# Editing an antibody against a DUF2185 protein

Our target is a DUF2185 domain-containing protein from Sphingosinicellaceae.

Target sequence: MTVDVGDFCLVDQCILTDGVKVGFLYREPPEPGEPHGDSGWSIRGEAGDATDAEIDARAIAYVPLAAVLAVDDSWRHLVDSSPGSAFARSPRTWKFEAVDPDAE

Starting antibody Fv, with VH and VL each numbered sequentially: VH: EVQLVESGGGLVQPGGSLRLSCATSGYYLYFGKQHWVRQAPGKGLEWVASIKVIIDRTNYNQRFKGRFTISLDKSKRTAYLQMNSLRAEDTAVYYCASSFIFSFLYWGQGTLVTVSS VL: DIQMTQSPSSLSASVGDRVTITCRASQSIEYDKTDLLHWYQQKPGKAPKVLISYSSTLKSGVPSRFSGSGSGTDFTLTISSLQPEDFATYYCQHAFGRFYTFGQGTKVEIK

Predicted structure:
Amino acid sequence: MTVDVGDFCLVDQCILTDGVKVGFLYREPPEPGEPHGDSGWSIRGEAGDATDAEIDARAIAYVPLAAVLAVDDSWRHLVDSSPGSAFARSPRTWKFEAVDPDAE
Amino acid sequence: EVQLVESGGGLVQPGGSLRLSCATSGYYLYFGKQHWVRQAPGKGLEWVASIKVIIDRTNYNQRFKGRFTISLDKSKRTAYLQMNSLRAEDTAVYYCASSFIFSFLYWGQGTLVTVSS
Amino acid sequence: DIQMTQSPSSLSASVGDRVTITCRASQSIEYDKTDLLHWYQQKPGKAPKVLISYSSTLKSGVPSRFSGSGSGTDFTLTISSLQPEDFATYYCQHAFGRFYTFGQGTKVEIK
């Protein structure tokens, strides 16, 4: 089953507005009954030199997946990943690697 | 290191109220959900309530909706369970737990609530 | 809500035995080909810990003698060679929709 990119996700606003690249993304089971379609995706910006406090303070936007893909489509090949999937951009290769979020 | 520490348990009379606290530390907790799960003496686990941290969205076990309220103070990194109209059957150890993407990965030690005359 | 029924309620087994615990959901807990079923271990006086997520995904650090299988409504936790430290109560849990219902638990005692 392919994901509808019109379905909504949660995303760090700095990806949409400040040129921050997607650094970590994970898919939770979508909740039924959400008014805009819930993709289950949460999309976090690369940390760079940000402190934990700065990352905690990042504003979150609620937008269609398409809006995130429009500003950074480097993760497009991952969009149809099953719930429970998580991916982190490697600082060494700059490519996304599947991760076990419970291990890190 | 992720740590969850419950507090606020104790003895309370039927009809009374109590607020439990779950202090958390560790970065991952802001990505996921915080939960309350209880366990009556000699009984199994019972999910009570959850909150999705990023957007403060709450979900409840229907048995507790209207009497119990989960909330979160992000600045103090503390989740709360407000329990009202307590009954003897609410006597249990109350755990807080965190999930990221999967199951309830991190758990506190639990705090005992005893509802008795 | 979706009811979760575990079987057996308790069992006794010897070190080295293969142990099988089942969990049945009253309706399918599959979403997008993913089974929203988790397994936990709880030792006396301790908080539970997760063993397996999404029916079959073993959590990092959990011994490989633990495995999970099943889909839809019927799920199984297997301990291939029971060890003394596996004395515990085991719970299944669905995470379907807005709810996180646990099964009633299976107490495993080692002779």

Every structure and binding outcome here is a computed prediction rather than a measurement.

## The VL loops and CDR-H3

We begin by evaluating VL Y54R, and the result is predicted to be a far tighter binder than the starting antibody. This CDR-L2 tyrosine rests against target P83 and G84, whereas arginine forms a salt bridge with target D102. Matching the target's acidic tail seems to outweigh contacts lost elsewhere, perhaps helped by VH F31 now meeting target F24. This variant becomes the parent sequence, on which we build.

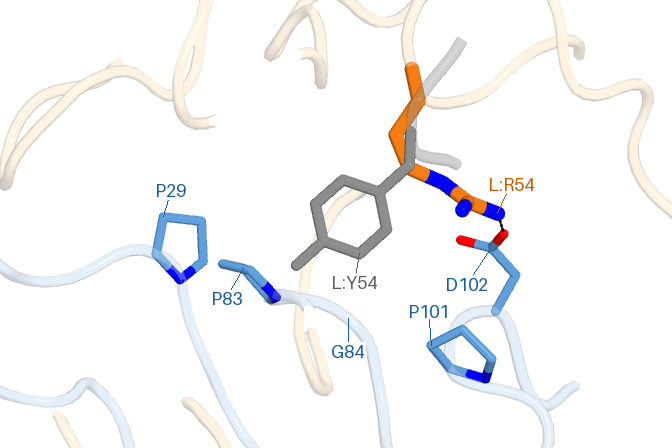
VL Y54R near target P83, G84 and D102, with the old side chain gray, the new one orange and target residues blue. Only one of the repeated predictions is pictured each time, with dashes for its possible hydrogen bonds; the text counts only contacts that most of the models share.

With VH F100L and VL R98Y included, the binder is expected to underperform the parent sequence. In CDR-H3, leucine keeps target Y26 and P101 but loses F24 and A86. In CDR-L3, tyrosine still touches target E31 but cannot replace arginine's salt bridges to E31 and E34. Either loss could be responsible, and we keep neither edit.

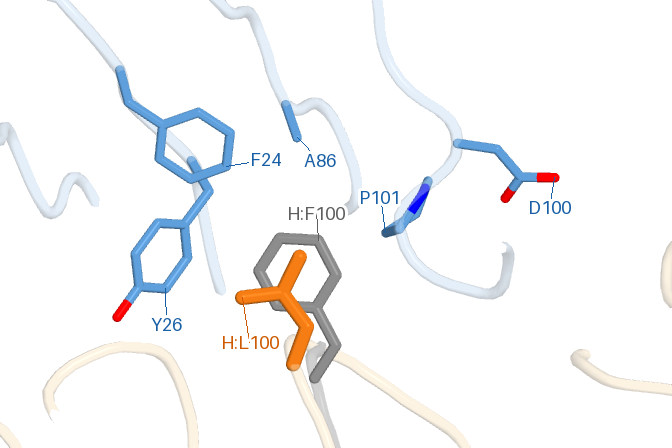
VH F100L among target F24, Y26, A86 and P101.

## The VH loops, from target R44 to G84

With VH Y30R and VH I54D, the predicted interaction is essentially undisturbed. In CDR-H1, arginine trades tyrosine's contact with target D56 for a salt bridge to D12, but sits near the like charge of target R44. In CDR-H2, aspartate pairs with that same R44 while giving up isoleucine's nonpolar contacts with target L10 and I60. Gains and costs may cancel, and the parent sequence stays.

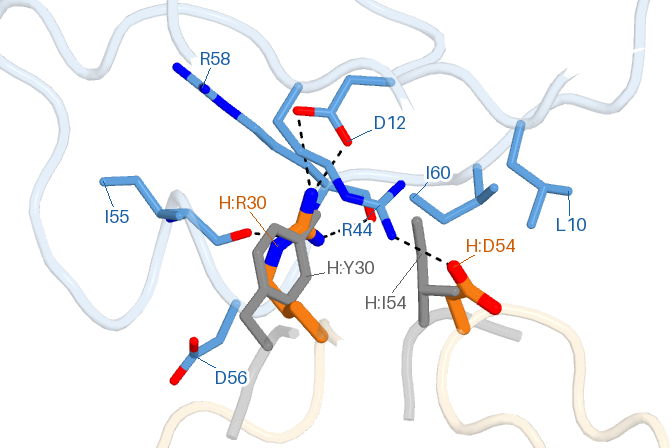
VH Y30R and VH I54D with target L10, D12, R44, D56 and I60.

Now we evaluate VH I54D with VH S103H. This binder is predicted to bind more strongly than the parent sequence. Here aspartate leaves target L10 and R44, stays against I60 and hydrogen-bonds to Y26. In CDR-H3, histidine lies against target D102, which serine only grazes. Its longer reach may help, although we cannot separate the edits. Both carry forward.

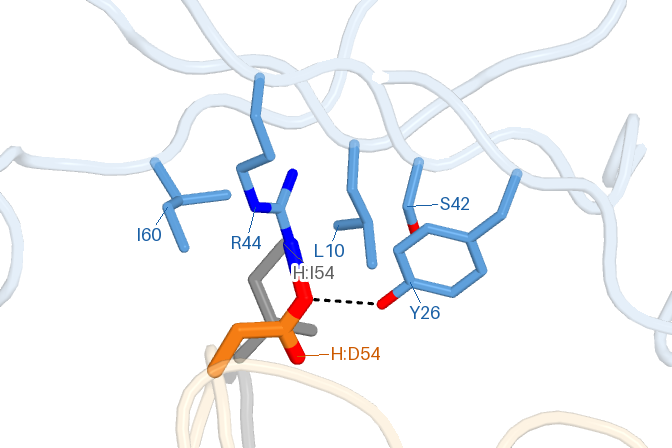
VH I54D with target L10, Y26, R44 and I60.

The binder with VH F102G falls far below the parent sequence in predicted binding. The phenylalanine sits against target P29 and G84, while glycine makes no lasting contact. Removing the ring probably leaves that surface uncovered, and glycine may also loosen CDR-H3. We keep the phenylalanine.

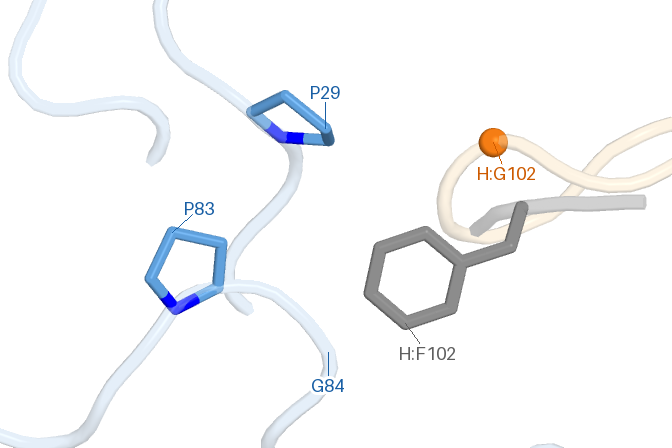
VH F102G beside target P29, P83 and G84.

Next under evaluation are VH F102Q and VL G97T, and the result is modelled as a looser binder than the parent sequence. Glutamine retains target G84 but loses P29, and nearby VH F100 slips off target Y26 and A86. The CDR-L3 threonine settles against target P32, which glycine hardly reaches. A polar amide may be a poor substitute for the ring, and we drop both edits.

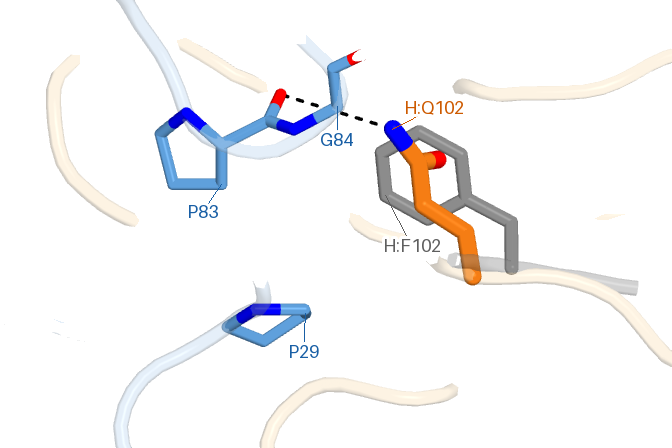
VH F102Q beside target P29, P83 and G84.

As long as VH Y30F and VH D54Y are included together, the binder is predicted to track the parent sequence closely. Phenylalanine keeps target I55 and D56 and adds D52. The new tyrosine gives up aspartate's hydrogen bond to target Y26, spreads across L10, V11, S42 and R44, and hydrogen-bonds to D12. The contacts do not explain why this broader footprint brings no gain. Neither edit is retained.

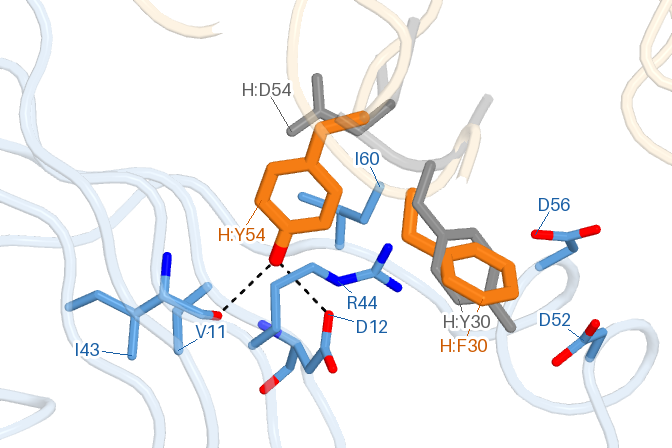
VH D54Y and VH Y30F with target V11, D12, R44, D52 and D56.

## Around target Y26 to E31

Due to VH F31Y and VH K33R, both in CDR-H1, the predicted interaction is reinforced. Tyrosine touches target F24, Y26 and R44, just as phenylalanine does. The lysine only brushes target E28, but arginine forms salt bridges with E28 and E31, and VL R98 now pairs with target E28 too. Arginine's broad charged group plausibly suits this acidic stretch, though neither edit is tested alone. Both join the parent sequence.

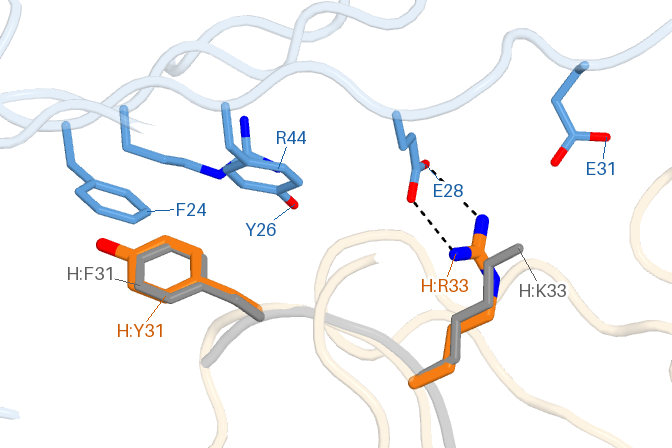
VH F31Y and VH K33R with target F24, Y26, E28, E31 and R44.

We evaluate VH I101V with VL L36F. This binder is predicted to bind far more weakly than the parent sequence. Valine keeps isoleucine's contacts with target Y26, E28 and G84. In CDR-L1, phenylalanine keeps target P29 and adds P83, while VL Y31 loses its hold on target P29. Such modest shifts do not explain so large a drop. We discard the pair.

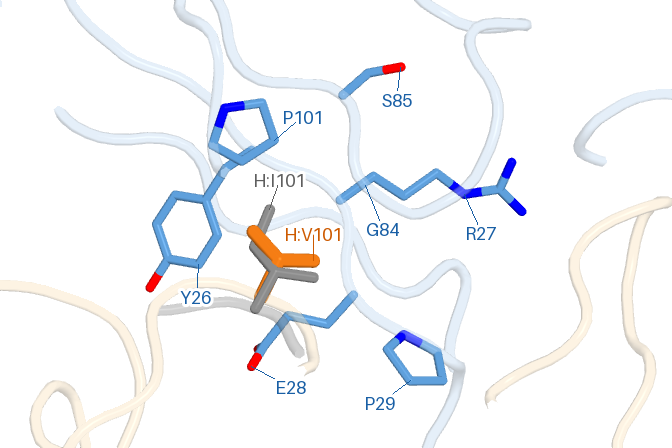
VH I101V among target Y26, E28, P29 and G84.

The binder with VL L36F alone underperforms the parent sequence in the prediction. Either side chain touches target P29, but with the bulkier one, VH F102 loses that proline and VH R33 loses its salt bridge to target E31. The ring may be crowding its neighbours, so leucine stays. This decline is smaller than the previous one, suggesting that VH I101V adds a cost in that pair.

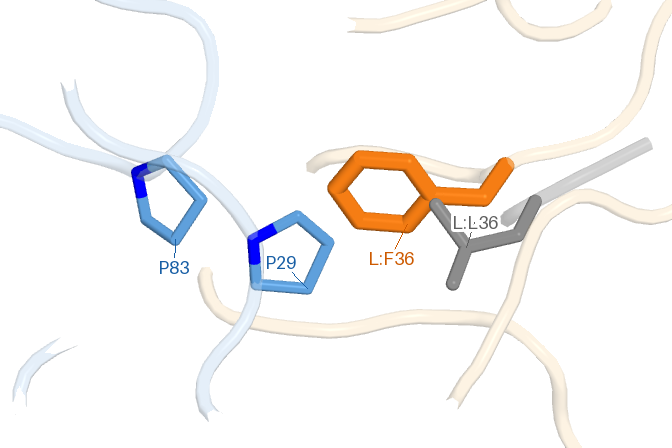
VL L36F beside target P29 and P83.

## The acidic tail and the CDR-H3 surface

Here it is VL S53T and VL R54H that we evaluate, and the result is a looser predicted binder than the parent sequence. The framework serine skims target D102, while threonine has no stable contact. Histidine replaces arginine's salt bridge to D102 with a hydrogen bond. Because histidine is mostly neutral, this fits our earlier inference that positive charge helps at VL 54. Neither edit carries forward.

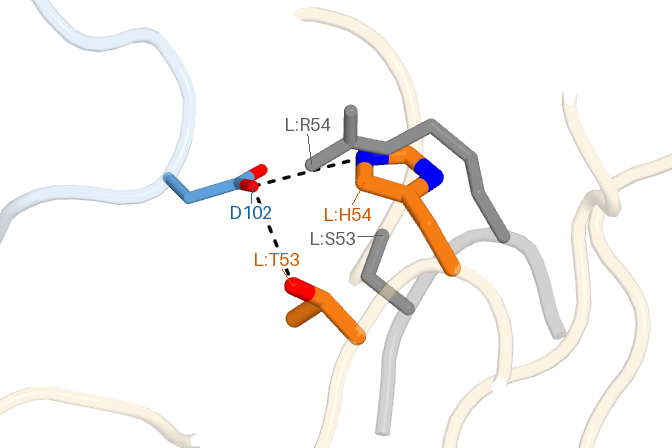
VL R54H and VL S53T beside target D102.

With VH I101V and VH H103S included, we expect weaker binding than from the parent sequence. Valine keeps target E28 and picks up P101, but loses Y26 and G84. Serine scarcely reaches target D102, where histidine makes steady contact. Shortening these side chains may leave the interface less well filled, and we leave the parent sequence unchanged.

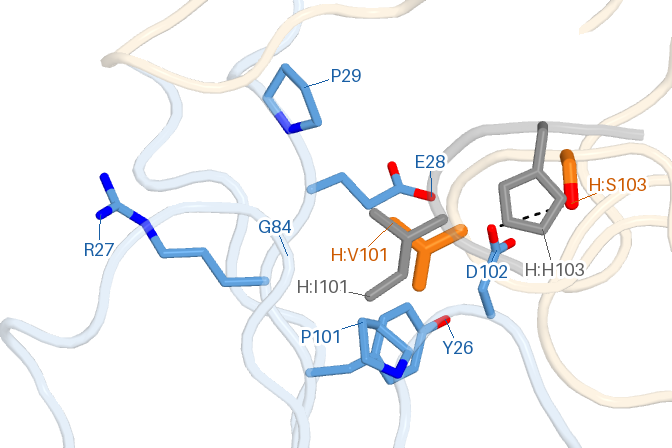
VH I101V and VH H103S with target Y26, E28, G84, P101 and D102.

Due to VH F102M and VH L105K, the modelled interaction is undermined. Methionine holds target P29 but not G84. Lysine exchanges leucine's contact with target E104 for a hydrogen bond to the A103 backbone, forming no salt bridge despite the nearby acids. VH R33 also loses its pairing with target E31. The missing ring is a plausible cause, but is not isolated here. We keep neither edit.

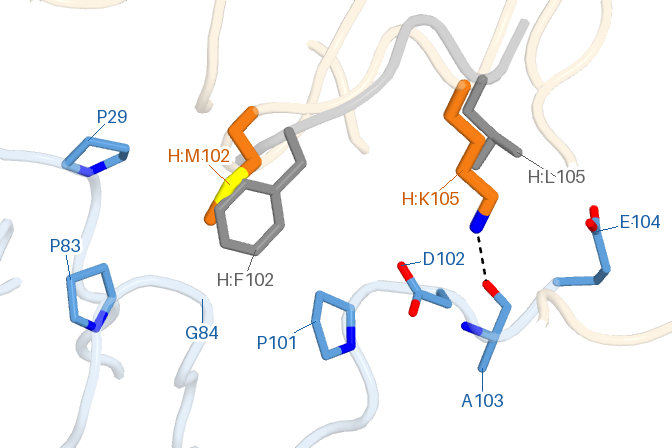
VH F102M and VH L105K with target P29, G84, A103 and E104.

We evaluate VH I101V with VH F102M. This binder is computed to bind more weakly than the parent sequence. Valine trades target E28 for P101, and methionine trades target G84 for P83. Both remain hydrophobic, so shape seems to matter as well as greasiness. New hydrogen bonds elsewhere apparently fail to compensate, and we set the pair aside.

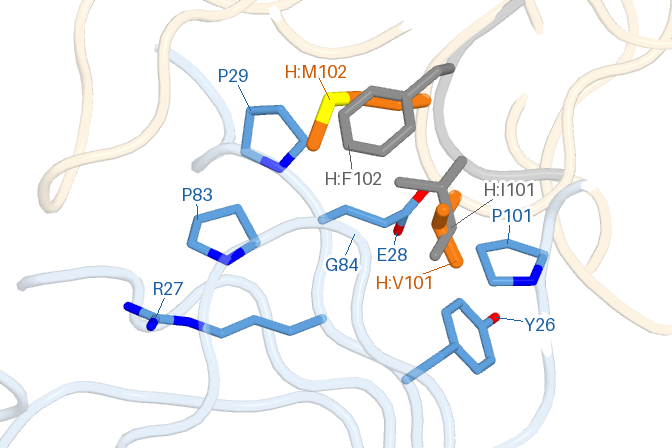
VH I101V and VH F102M with target Y26, E28, P29, P83, G84 and P101.

## The target's helix and aromatic patch

The binder with VH Y30R and VH L105K roughly matches the parent sequence in predicted binding. Arginine keeps tyrosine's contact with target I55 and adds salt bridges to D52 and D56 on the helix. However, framework residues VH K74 and VH R77 let go of target D56, so one partner may simply replace others. Lysine again leaves target E104 for the A103 backbone. The parent sequence stays.

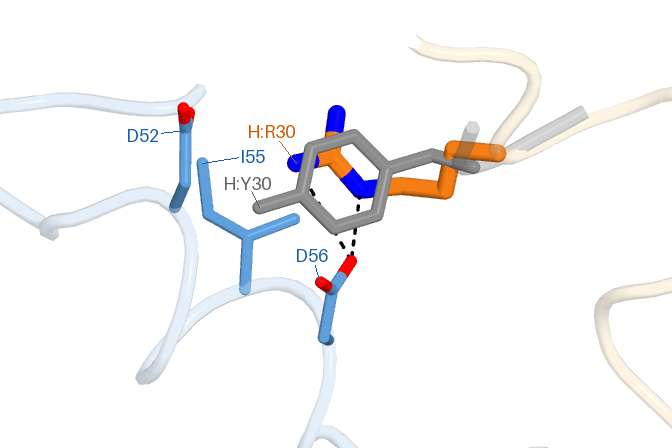
VH Y30R beside target D52, I55 and D56.

Under evaluation now are VH F100M and VH F102V, and the result is predicted to bind more loosely than the parent sequence. Methionine keeps target P101 but abandons F24, Y26 and A86, while valine keeps target P29 but loses G84. Both make backbone hydrogen bonds to target D102, which apparently cannot replace the broad surfaces of the rings. Neither edit is adopted.

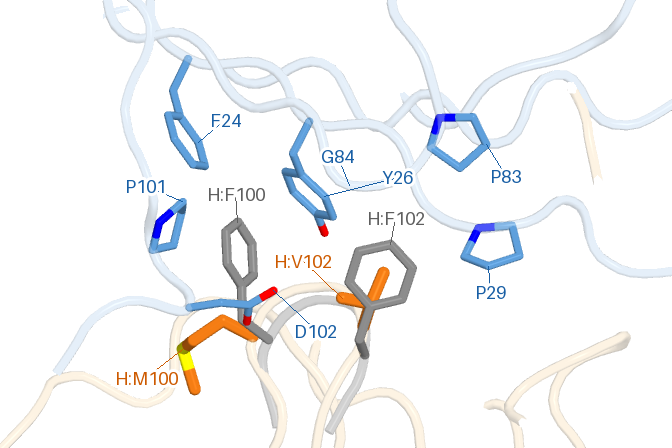
VH F100M and VH F102V with target F24, Y26, P29, G84, P101 and D102.

## The whole interface

Our best design carries VL Y54R with VH F31Y, K33R, I54D and S103H. Its interface is modelled with confidence, and it is predicted to bind far better than the starting antibody.

Final sequence: VH: EVQLVESGGGLVQPGGSLRLSCATSGYYLYYGRQHWVRQAPGKGLEWVASIKVDIDRTNYNQRFKGRFTISLDKSKRTAYLQMNSLRAEDTAVYYCASSFIFHFLYWGQGTLVTVSS VL: DIQMTQSPSSLSASVGDRVTITCRASQSIEYDKTDLLHWYQQKPGKAPKVLISRSSTLKSGVPSRFSGSGSGTDFTLTISSLQPEDFATYYCQHAFGRFYTFGQGTKVEIK

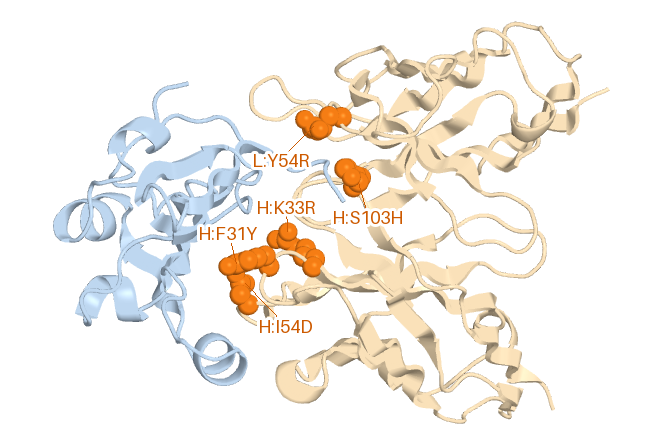
The whole final complex, with the target pale blue, the binder pale orange and side chains that differ from the start as orange spheres.

So what does this target want? The predictions favor a hydrophobic CDR-H3 core: phenylalanine at VH 100 against target F24 and Y26, isoleucine at VH 101, and phenylalanine at VH 102 against target P29 and G84. Around it, they favor positive charge facing acids, with VL R54 at target D102, and VH R33 and VL R98 at target E28 and E31. VH Y31 and VH H103 belong to favored pairs, although paired edits leave individual contributions uncertain. VH 30 and VH 54 appear more tolerant.

The predictions argue against shrinking the core side chains, replacing their rings, removing the charge at VL 54, or enlarging VL L36 to phenylalanine beside target P29. They also give us no reason to add a salt bridge when it displaces an existing one.